# A nanobody against a DUF3892 domain-containing protein, mutation by mutation

The target is a DUF3892 domain-containing protein from *Cellulomonas*.

Target sequence: MSIRITHIRLSDGIRDHEHITDVRWTSREDHGEGVSSSAAVVKWIDKEGGRAFVGSNGTEQRVTTVHPAFGTAHLRTCADGSWTDNLLALDEF

Starting nanobody, numbered sequentially from its first residue: QVQLVESGGGLVQPGGSLRLSCAASGSWFSLLEIGWYRQAPGEQRESVASMNDRGYIFYADSVKGRFTISRDNAKNTVALQMNSLKPEDTAVYYCHALRDRVFMDISYWGQGTQVTVSS

Predicted starting complex, target first:
Amino acid sequence: MSIRITHIRLSDGIRDHEHITDVRWTSREDHGEGVSSSAAVVKWIDKEGGRAFVGSNGTEQRVTTVHPAFGTAHLRTCADGSWTDNLLALDEF
Amino acid sequence: QVQLVESGGGLVQPGGSLRLSCAASGSWFSLLEIGWYRQAPGEQRESVASMNDRGYIFYADSVKGRFTISRDNAKNTVALQMNSLKPEDTAVYYCHALRDRVFMDISYWGQGTQVTVSS
Repeated sequence: MSIRITHIRLSDGIRDHEHITDVRWTSREDHGEGVSSSAAVVKWIDKEGGRAFVGSNGTEQRVTTVHPAFGTAHLRTCADGSWTDNLLALDEF
Repeated sequence: QVQLVESGGGLVQPGGSLRLSCAASGSWFSLLEIGWYRQAPGEQRESVASMNDRGYIFYADSVKGRFTISRDNAKNTVALQMNSLKPEDTAVYYCHALRDRVFMDISYWGQGTQVTVSS
């Protein structure tokens, strides 16, 4: 299963990756959809090999998990081996 | 891929009956929690009735004793028998399927069928 993340929810209105509490997503294989915590998506990617993306039609960037030594595990987009901020550009819900 | 198609909506007088049907496509239908939600104009979508994969059934208090959910795994269908209909039952009725996953639940929605109860 793979998903496209379309919206983010932020704690305290702070727009950074560690404050993304939940994401709204759609399945890329069918018409399924969901809202999941960032922690659930991190575990889904790490434990089940889930694939998540932001964007569409040749501008998709892969979402990866980040496990800092201090702080909360979170999601970021990545392109060509470098972090990108495409999750933070998404609309809030 | 899961697709949900509702049928059986329409116009009925108070005290009348309707039977809604939801046809589901997909090889894992028997693993779904399946049910019905409804939404009246200007209101939030609310759960009406559901049945999980173990056969446990939920009904909203407003429909208990009047509505009956049933499931046919051989036909991949779920039905809602609606008896003793009241004007407050007027809404668009949606078939909903939930596939539980360890980390991420997936929802599927039908397009809805209109039920109108008026004299």

Every structure and every verdict on binding below was computed by structure prediction; none was measured in the laboratory.

## Round 1: Arg101Asn/Phe103Ile

Both mutations fell in CDR3, the binder's third variable loop. In the starting design, which was the first working design, Arg101 lay against the target's Met1 and formed a salt bridge with its Glu48. Phe103 covered Lys43, Trp44, Lys47 and Glu48 on a target helix. Asparagine is shorter and uncharged; isoleucine is greasy but not aromatic.

When Arg101Asn/Phe103Ile was introduced, the predicted complex with the target was weaker, so the working design stayed as it was. The model could not place the variant with confidence, which leaves no new contacts to read. One likely factor is the loss of the aromatic ring over the helix, though the pair was never separated.

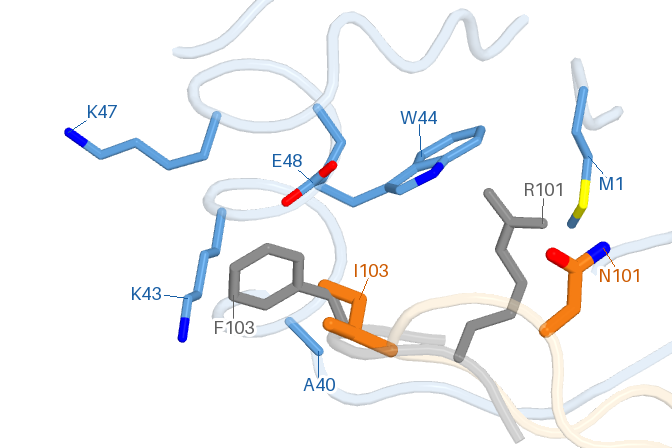
Arg101Asn and Phe103Ile near the target's Met1, Lys43, Trp44, Lys47 and Glu48, with the old side chains in gray, the new ones in orange and the target's residues in blue. The close-ups each come from a single predicted structure, whose polar contacts are dashed; some don't hold up in repeat predictions, and the text doesn't count them.

## Round 2: Phe103Asn/Tyr108Asp

Phe103 still covered the target's helix. Further along CDR3, Tyr108 hydrogen-bonded to the target's Asp30 and rested against Asp30, His31 and Gly32, all in a loop. This round put a small polar side chain at 103 and a negative charge at 108.

The Phe103Asn/Tyr108Asp change seemed to hurt predicted binding, and it was not kept. Again the variant had no reliable placement. Both new residues gave up an aromatic ring, and that may be the common thread, but the round cannot say which loss mattered more.

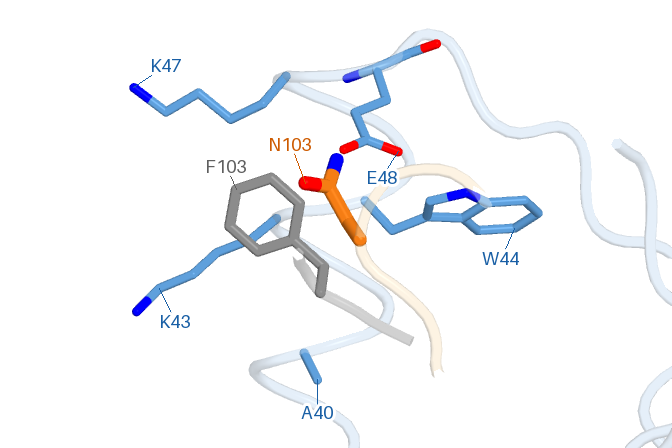
Phe103Asn, laid onto the earlier design's pose, near the target's Lys43, Trp44, Lys47 and Glu48.

## Round 3: Asp105Glu/Ile106Leu

Asp105 only grazed the target's Trp25, Glu33 and Gly34. Its neighbor Ile106 was more engaged, nestling against Met1, Trp25 and Gly32. Both mutations were conservative: glutamate keeps the charge on a longer arm, and leucine keeps the greasy character but moves the branch point outward.

The binder with Asp105Glu/Ile106Leu was expected to bind the target less avidly than the working design, which therefore stood. No trustworthy contacts were predicted for either new residue. Leucine's different shape may have suited the site poorly, but the longer acid beside it could equally be to blame.

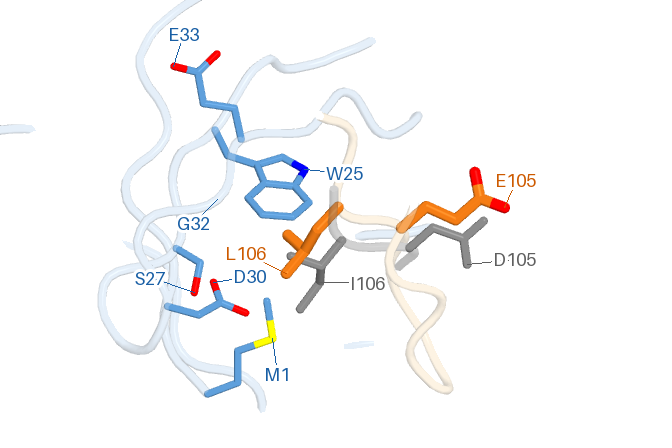
Asp105Glu and Ile106Leu near the target's Met1, Trp25, Gly32 and Glu33.

## Round 4: Asp105Asn/Tyr108Glu

Here Asp105, with its slight contacts, lost its charge, while Tyr108, with its hydrogen bond to the target's Asp30, was exchanged for an acid.

When Asp105Asn/Tyr108Glu was introduced, the complex was predicted to be weaker, and the mutations were dropped. The model gave no dependable view of the new side chains. Glutamate would bring a negative charge close to the target's own Asp30, a plausible source of repulsion, although Asp105Asn may have contributed.

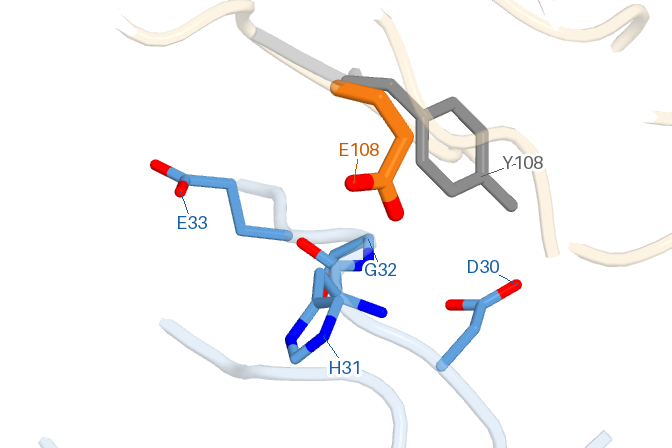
Tyr108Glu, laid onto the earlier design's pose, near the target's Asp30, His31, Gly32 and Glu33.

## Round 5: Phe103Ile/Ile106Gln

Phe103Ile returned with a new partner. Phe103 covered the target's helix, and Ile106 sat against Met1, Trp25 and Gly32. Glutamine is longer than isoleucine and polar.

The Phe103Ile/Ile106Gln change seemed to hurt, according to the prediction, and the working design was unchanged. With no confident placement, the contacts could not be compared. A polar side chain is an awkward replacement in a spot lined by Met1 and Trp25, which may be part of the reason; the lost ring at 103 may be another.

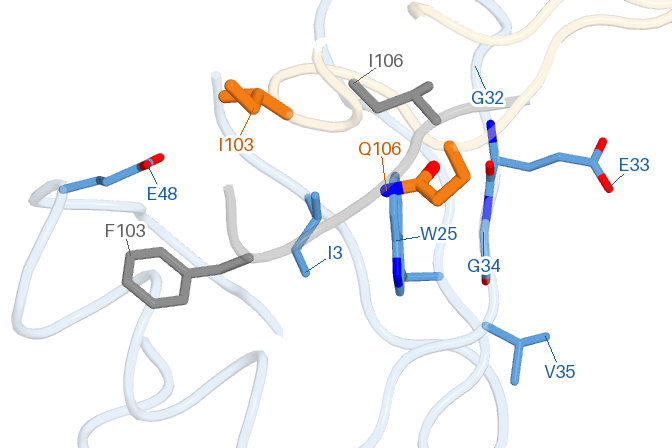
Phe103Ile and Ile106Gln, laid onto the earlier design's pose, near the target's Ile3, Trp25, Gly32 and Glu48.

## Round 6: Arg101Gly/Tyr108Phe

Arg101 touched the target's Met1 and bridged to Glu48; glycine would remove its side chain altogether. At 108, phenylalanine would keep tyrosine's ring and remove only its hydroxyl, in a place where Tyr108 hydrogen-bonded to Asp30.

The binder with Arg101Gly/Tyr108Phe was predicted to bind less avidly than the working design, which was retained. The new interface could not be resolved. Glycine has nothing with which to cover Met1, and phenylalanine cannot replace the hydroxyl, so either mutation could account for the loss.

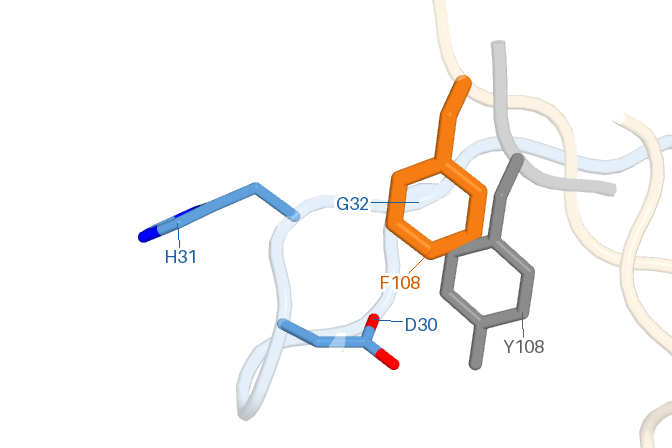
Tyr108Phe near the target's Asp30, His31 and Gly32.

## Round 7: Met104Trp

This was a single mutation. Met104, in the middle of CDR3, reached the target's Ile3, Trp25, Ser36, Val41 and Trp44, more residues than any other binder side chain. Tryptophan is also hydrophobic, but bulkier and rigid.

When Met104Trp was introduced, the predicted complex was weaker, and methionine stayed. The variant's pose was too uncertain to interpret. Since nothing else changed, the result belongs to this position, and tryptophan's size is the likeliest problem.

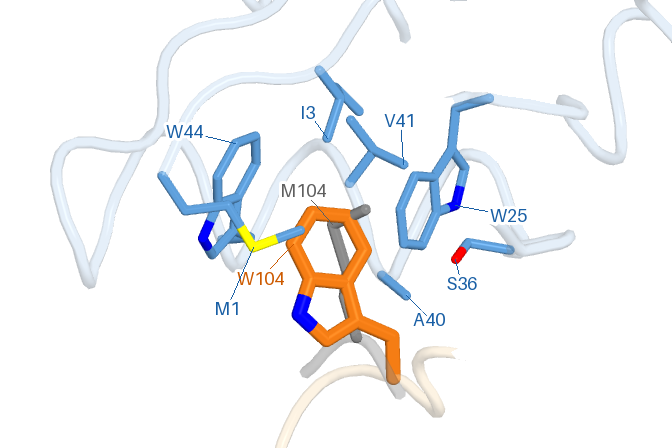
Met104Trp near the target's Ile3, Trp25, Ser36, Val41 and Trp44.

## Round 8: Phe103Tyr

Phe103 was changed alone, to tyrosine. The old residue lay over the target's Lys43, Trp44, Lys47 and Glu48; the new one had the same ring plus a hydroxyl.

The Phe103Tyr change seemed to help predicted binding, and it was carried forward into the working design. Tyr103 covered the same four target residues. The contacts therefore do not explain the gain, though a polar hydroxyl may sit comfortably among the charged side chains there.

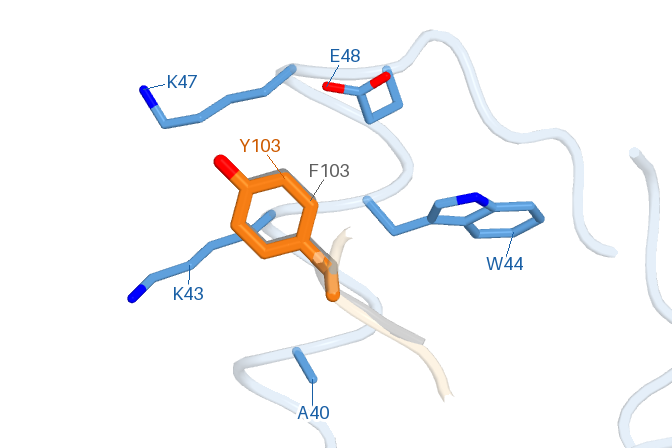
Phe103Tyr near the target's Lys43, Trp44, Lys47 and Glu48.

## Round 9: Met104Val

With Tyr103 in place, Met104 was tested again. It still reached Ile3, Trp25, Ser36, Val41 and Trp44 of the target. Valine is hydrophobic but considerably shorter.

The binder with Met104Val was expected to bind less avidly than the working design, so methionine was kept. This time the model did show the new contacts: Val104 met only Trp44. The shorter side chain probably could not reach the rest.

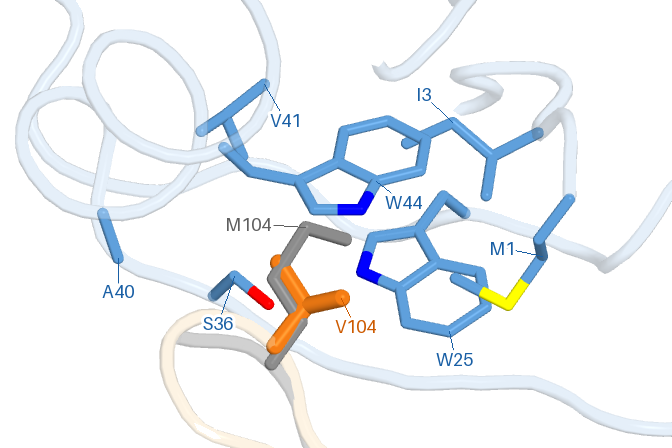
Met104Val near the target's Ile3, Trp25, Ser36, Val41 and Trp44.

## Round 10: Val102Tyr/Ile106Tyr

Two aliphatic residues became tyrosines. Val102 touched the target's Glu48, and Ile106 sat against Met1, Trp25 and Gly32.

When Val102Tyr/Ile106Tyr was introduced, the complex was predicted to be much weaker, and neither mutation was kept. No clear placement emerged for the pair. Two large rings in place of compact side chains may have crowded the interface, but their separate effects are unknown.

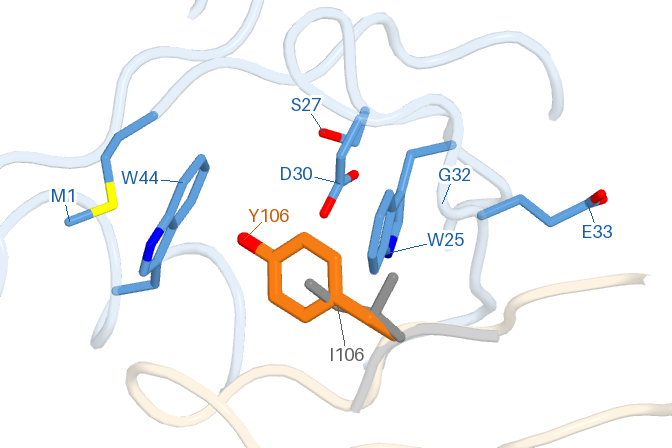
Ile106Tyr near the target's Met1, Trp25, Gly32 and Glu33.

## Round 11: Ser107Gln/Tyr108Arg

Ser107 joined the target through its backbone, which hydrogen-bonded to the backbone of Glu33 on a strand. Tyr108 kept its hydrogen bond to Asp30 and its contacts with His31 and Gly32. Glutamine is bulkier than serine, and arginine carries a positive charge.

The Ser107Gln/Tyr108Arg change seemed to hurt badly in the prediction, and the working design stood. The new contacts could not be read. Arginine might have been attracted to Asp30, yet any such attraction evidently did not make up for what the pair lost.

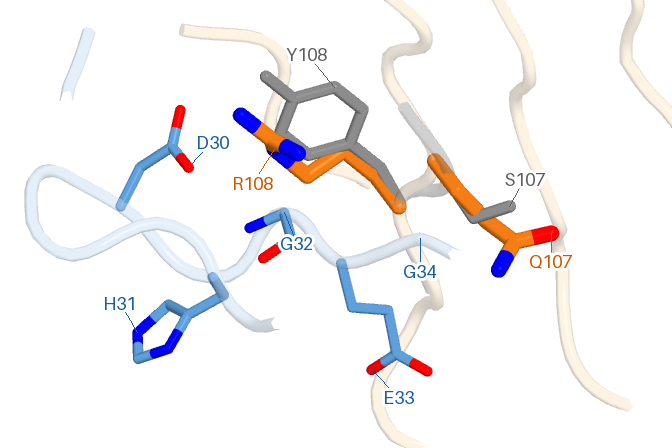
Ser107Gln and Tyr108Arg, laid onto the earlier design's pose, near the target's Asp30, His31, Gly32 and Glu33.

## Round 12: Asp100Ser/Ile106Val

Asp100, early in CDR3, had no lasting contact with the target. Ile106 still nestled against Met1, Trp25 and Gly32. Valine is isoleucine less one carbon, branched at the same point.

The binder with Asp100Ser/Ile106Val was predicted to bind the target more avidly than the working design, and both mutations were carried forward. Val106 touched the same three residues, Ser100 touched nothing, and Met104 lost its contact with Ile3. The contacts do not account for the improvement, nor do they show which mutation brought it.

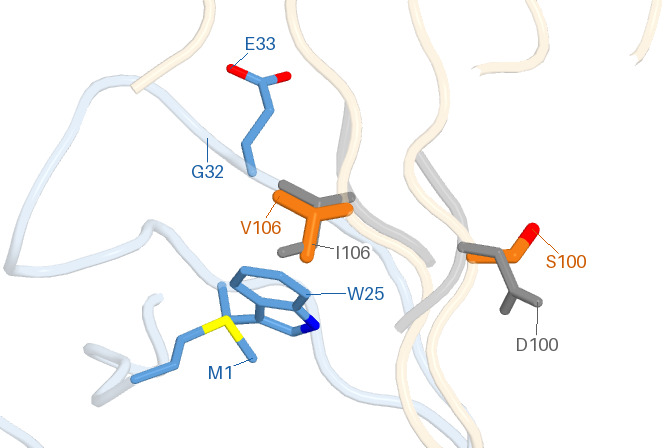
Asp100Ser and Ile106Val near the target's Met1, Trp25, Gly32 and Glu33.

## Round 13: Arg101Leu/Ser107Asn

By now Arg101 touched only the target's Met1; its salt bridge with Glu48 no longer appeared. Ser107 lay against Glu33 and kept the backbone-to-backbone hydrogen bond. Leucine is uncharged and greasy; asparagine adds a polar amide.

When Arg101Leu/Ser107Asn was introduced, the predicted complex was tighter, and both mutations joined the working design. Leu101 still met Met1. Asn107 kept the backbone bond and added one from its side chain to the backbone of Glu33, while Met104 regained Ile3 and lost Ser36. The added hydrogen bond is a plausible contributor, but the pair shares the credit.

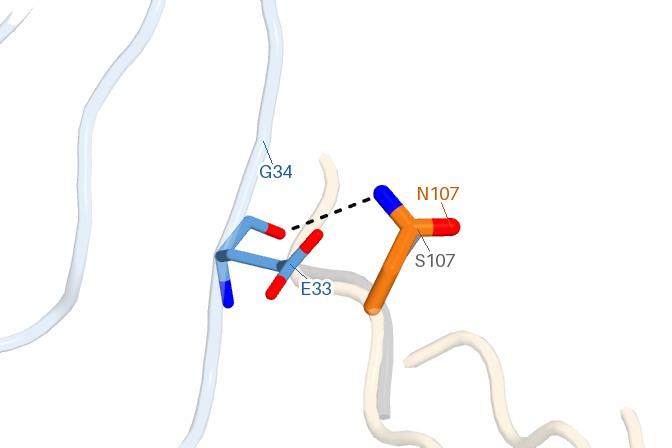
Ser107Asn near the target's Glu33 and Gly34.

## Round 14: Leu32Ser/Met104Leu

Leu32, in CDR1, had no lasting target contact. Met104 now rested against the target's Ile3, Trp25 and Trp44. Leucine is similar in size to methionine but less flexible.

The Leu32Ser/Met104Leu change seemed to do almost nothing to predicted binding, and the working design was left alone. Leu104 kept Trp25 and Trp44 but lost Ile3. Holding on to both tryptophans may be why so little changed.

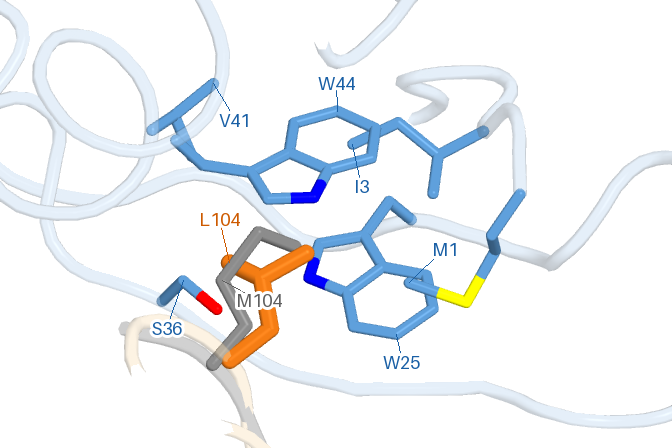
Met104Leu near the target's Ile3, Trp25, Val41 and Trp44.

## Round 15: Asn107Ile

This single mutation tested the newly acquired Asn107, which held the target's Glu33 through both its backbone and its side chain. Isoleucine cannot form a side-chain hydrogen bond.

The binder with Asn107Ile was expected to bind less avidly than the working design, so asparagine remained. The backbone bond survived and the side-chain bond vanished. Val102 gained contact with Glu48, and Trp109 a hydrogen bond to Glu33, but these did not rescue the prediction. Losing the polar amide is the likely cause.

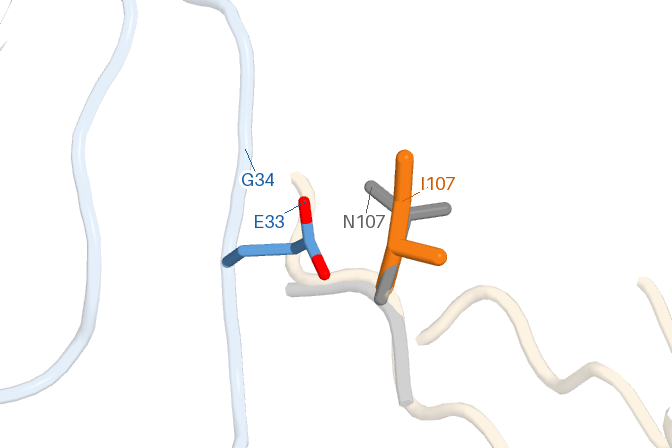
Asn107Ile near the target's Glu33 and Gly34.

## Round 16: Val102Thr/Met104Leu

Met104Leu came back alongside Val102Thr. Val102 merely brushed the target's Glu48, while Met104 rested against Ile3, Trp25 and Trp44. Threonine is close to valine in shape but carries a hydroxyl.

When Val102Thr/Met104Leu was introduced, the predicted complex was about the same, and the working design did not change. Thr102 still brushed Glu48, and Leu104 again kept both tryptophans without Ile3. Similar shapes at both positions may explain the small effect.

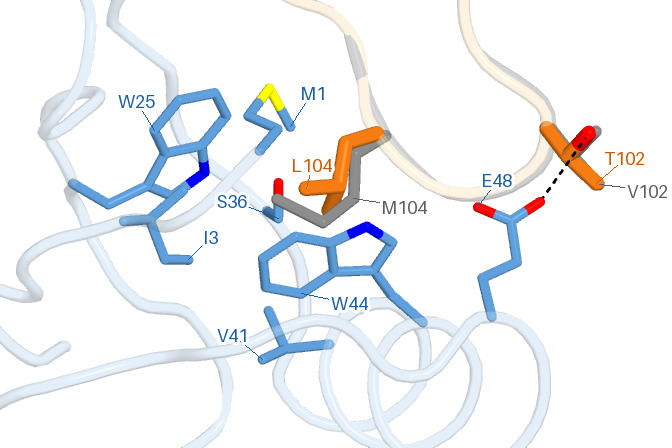
Val102Thr and Met104Leu near the target's Ile3, Trp25, Trp44 and Glu48.

## Round 17: Tyr103Gly/Tyr108Phe

Tyr103 covered the target's Lys43, Trp44, Lys47 and Glu48, and glycine would strip that side chain away. Tyr108 hydrogen-bonded to Asp30 and touched His31 and Gly32; phenylalanine would remove its hydroxyl.

The Tyr103Gly/Tyr108Phe change seemed to hurt predicted binding severely, and it was rejected. Gly103 only skimmed Ala40. Phe108 kept Asp30 and Gly32 but lost the hydrogen bond and His31. The missing side chain at 103 probably weighed heavily, though the two effects were not separated.

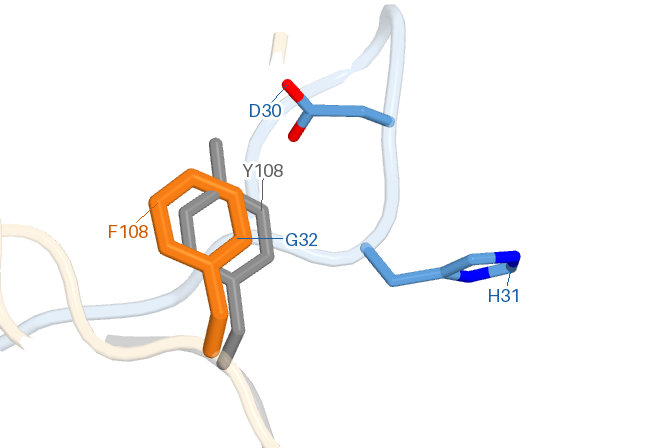
Tyr108Phe near the target's Asp30, His31 and Gly32.

## The final design

The best design overall was the one that emerged from round 13. It carried Asp100Ser, Arg101Leu, Phe103Tyr, Ile106Val and Ser107Asn, and was predicted to bind far better than the starting nanobody, with a confidently modelled interface.

Final sequence: QVQLVESGGGLVQPGGSLRLSCAASGSWFSLLEIGWYRQAPGEQRESVASMNDRGYIFYADSVKGRFTISRDNAKNTVALQMNSLKPEDTAVYYCHALRSLVYMDVNYWGQGTQVTVSS

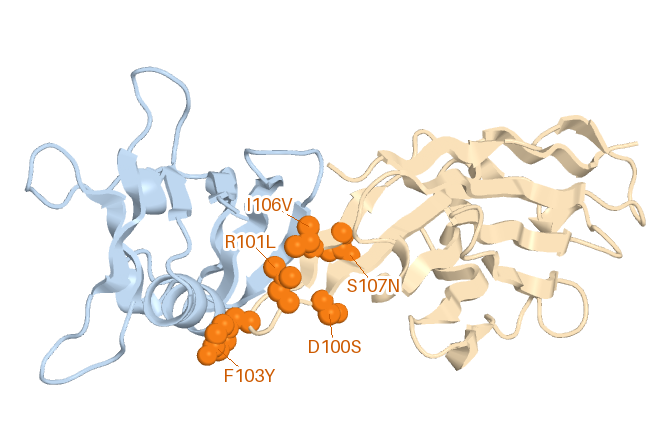
The whole final complex, with the target in pale blue, the binder in pale orange and the side chains that differ from the start as orange spheres.

## What this target wants from a binder

The predictions favor a CDR3 whose neighboring positions do distinct jobs. Position 103 wants an aromatic ring over the target's Lys43, Trp44, Lys47 and Glu48. Tyrosine beat phenylalanine in a clean comparison; isoleucine, asparagine and glycine all fared worse, though always with a partner mutation.

Position 104 wants a medium-sized hydrophobic side chain that reaches both Trp25 and Trp44. Methionine served well and leucine looked tolerable, whereas tryptophan and valine, each tested alone, were predicted to weaken binding. Position 106 appears to prefer a compact side chain such as valine or isoleucine against Met1, Trp25 and Gly32. Leucine, glutamine and tyrosine are best avoided there, with the caution that each was tested in a pair.

At 107, asparagine holds Glu33 through backbone and side chain, and the clean loss with isoleucine supports keeping it. At 108, tyrosine is the safest choice: aspartate, glutamate, arginine and phenylalanine all accompanied weaker predictions, but never alone. Leucine at 101 suits Met1, though its benefit was not separated from that of Asn107.

Positions 100 and 102 touch the target little or not at all, so the contacts offer less guidance there; the one thing to be wary of is a bulky tyrosine at 102. Position 105 remains unresolved, since both of its mutations came with changes at more engaged neighbors.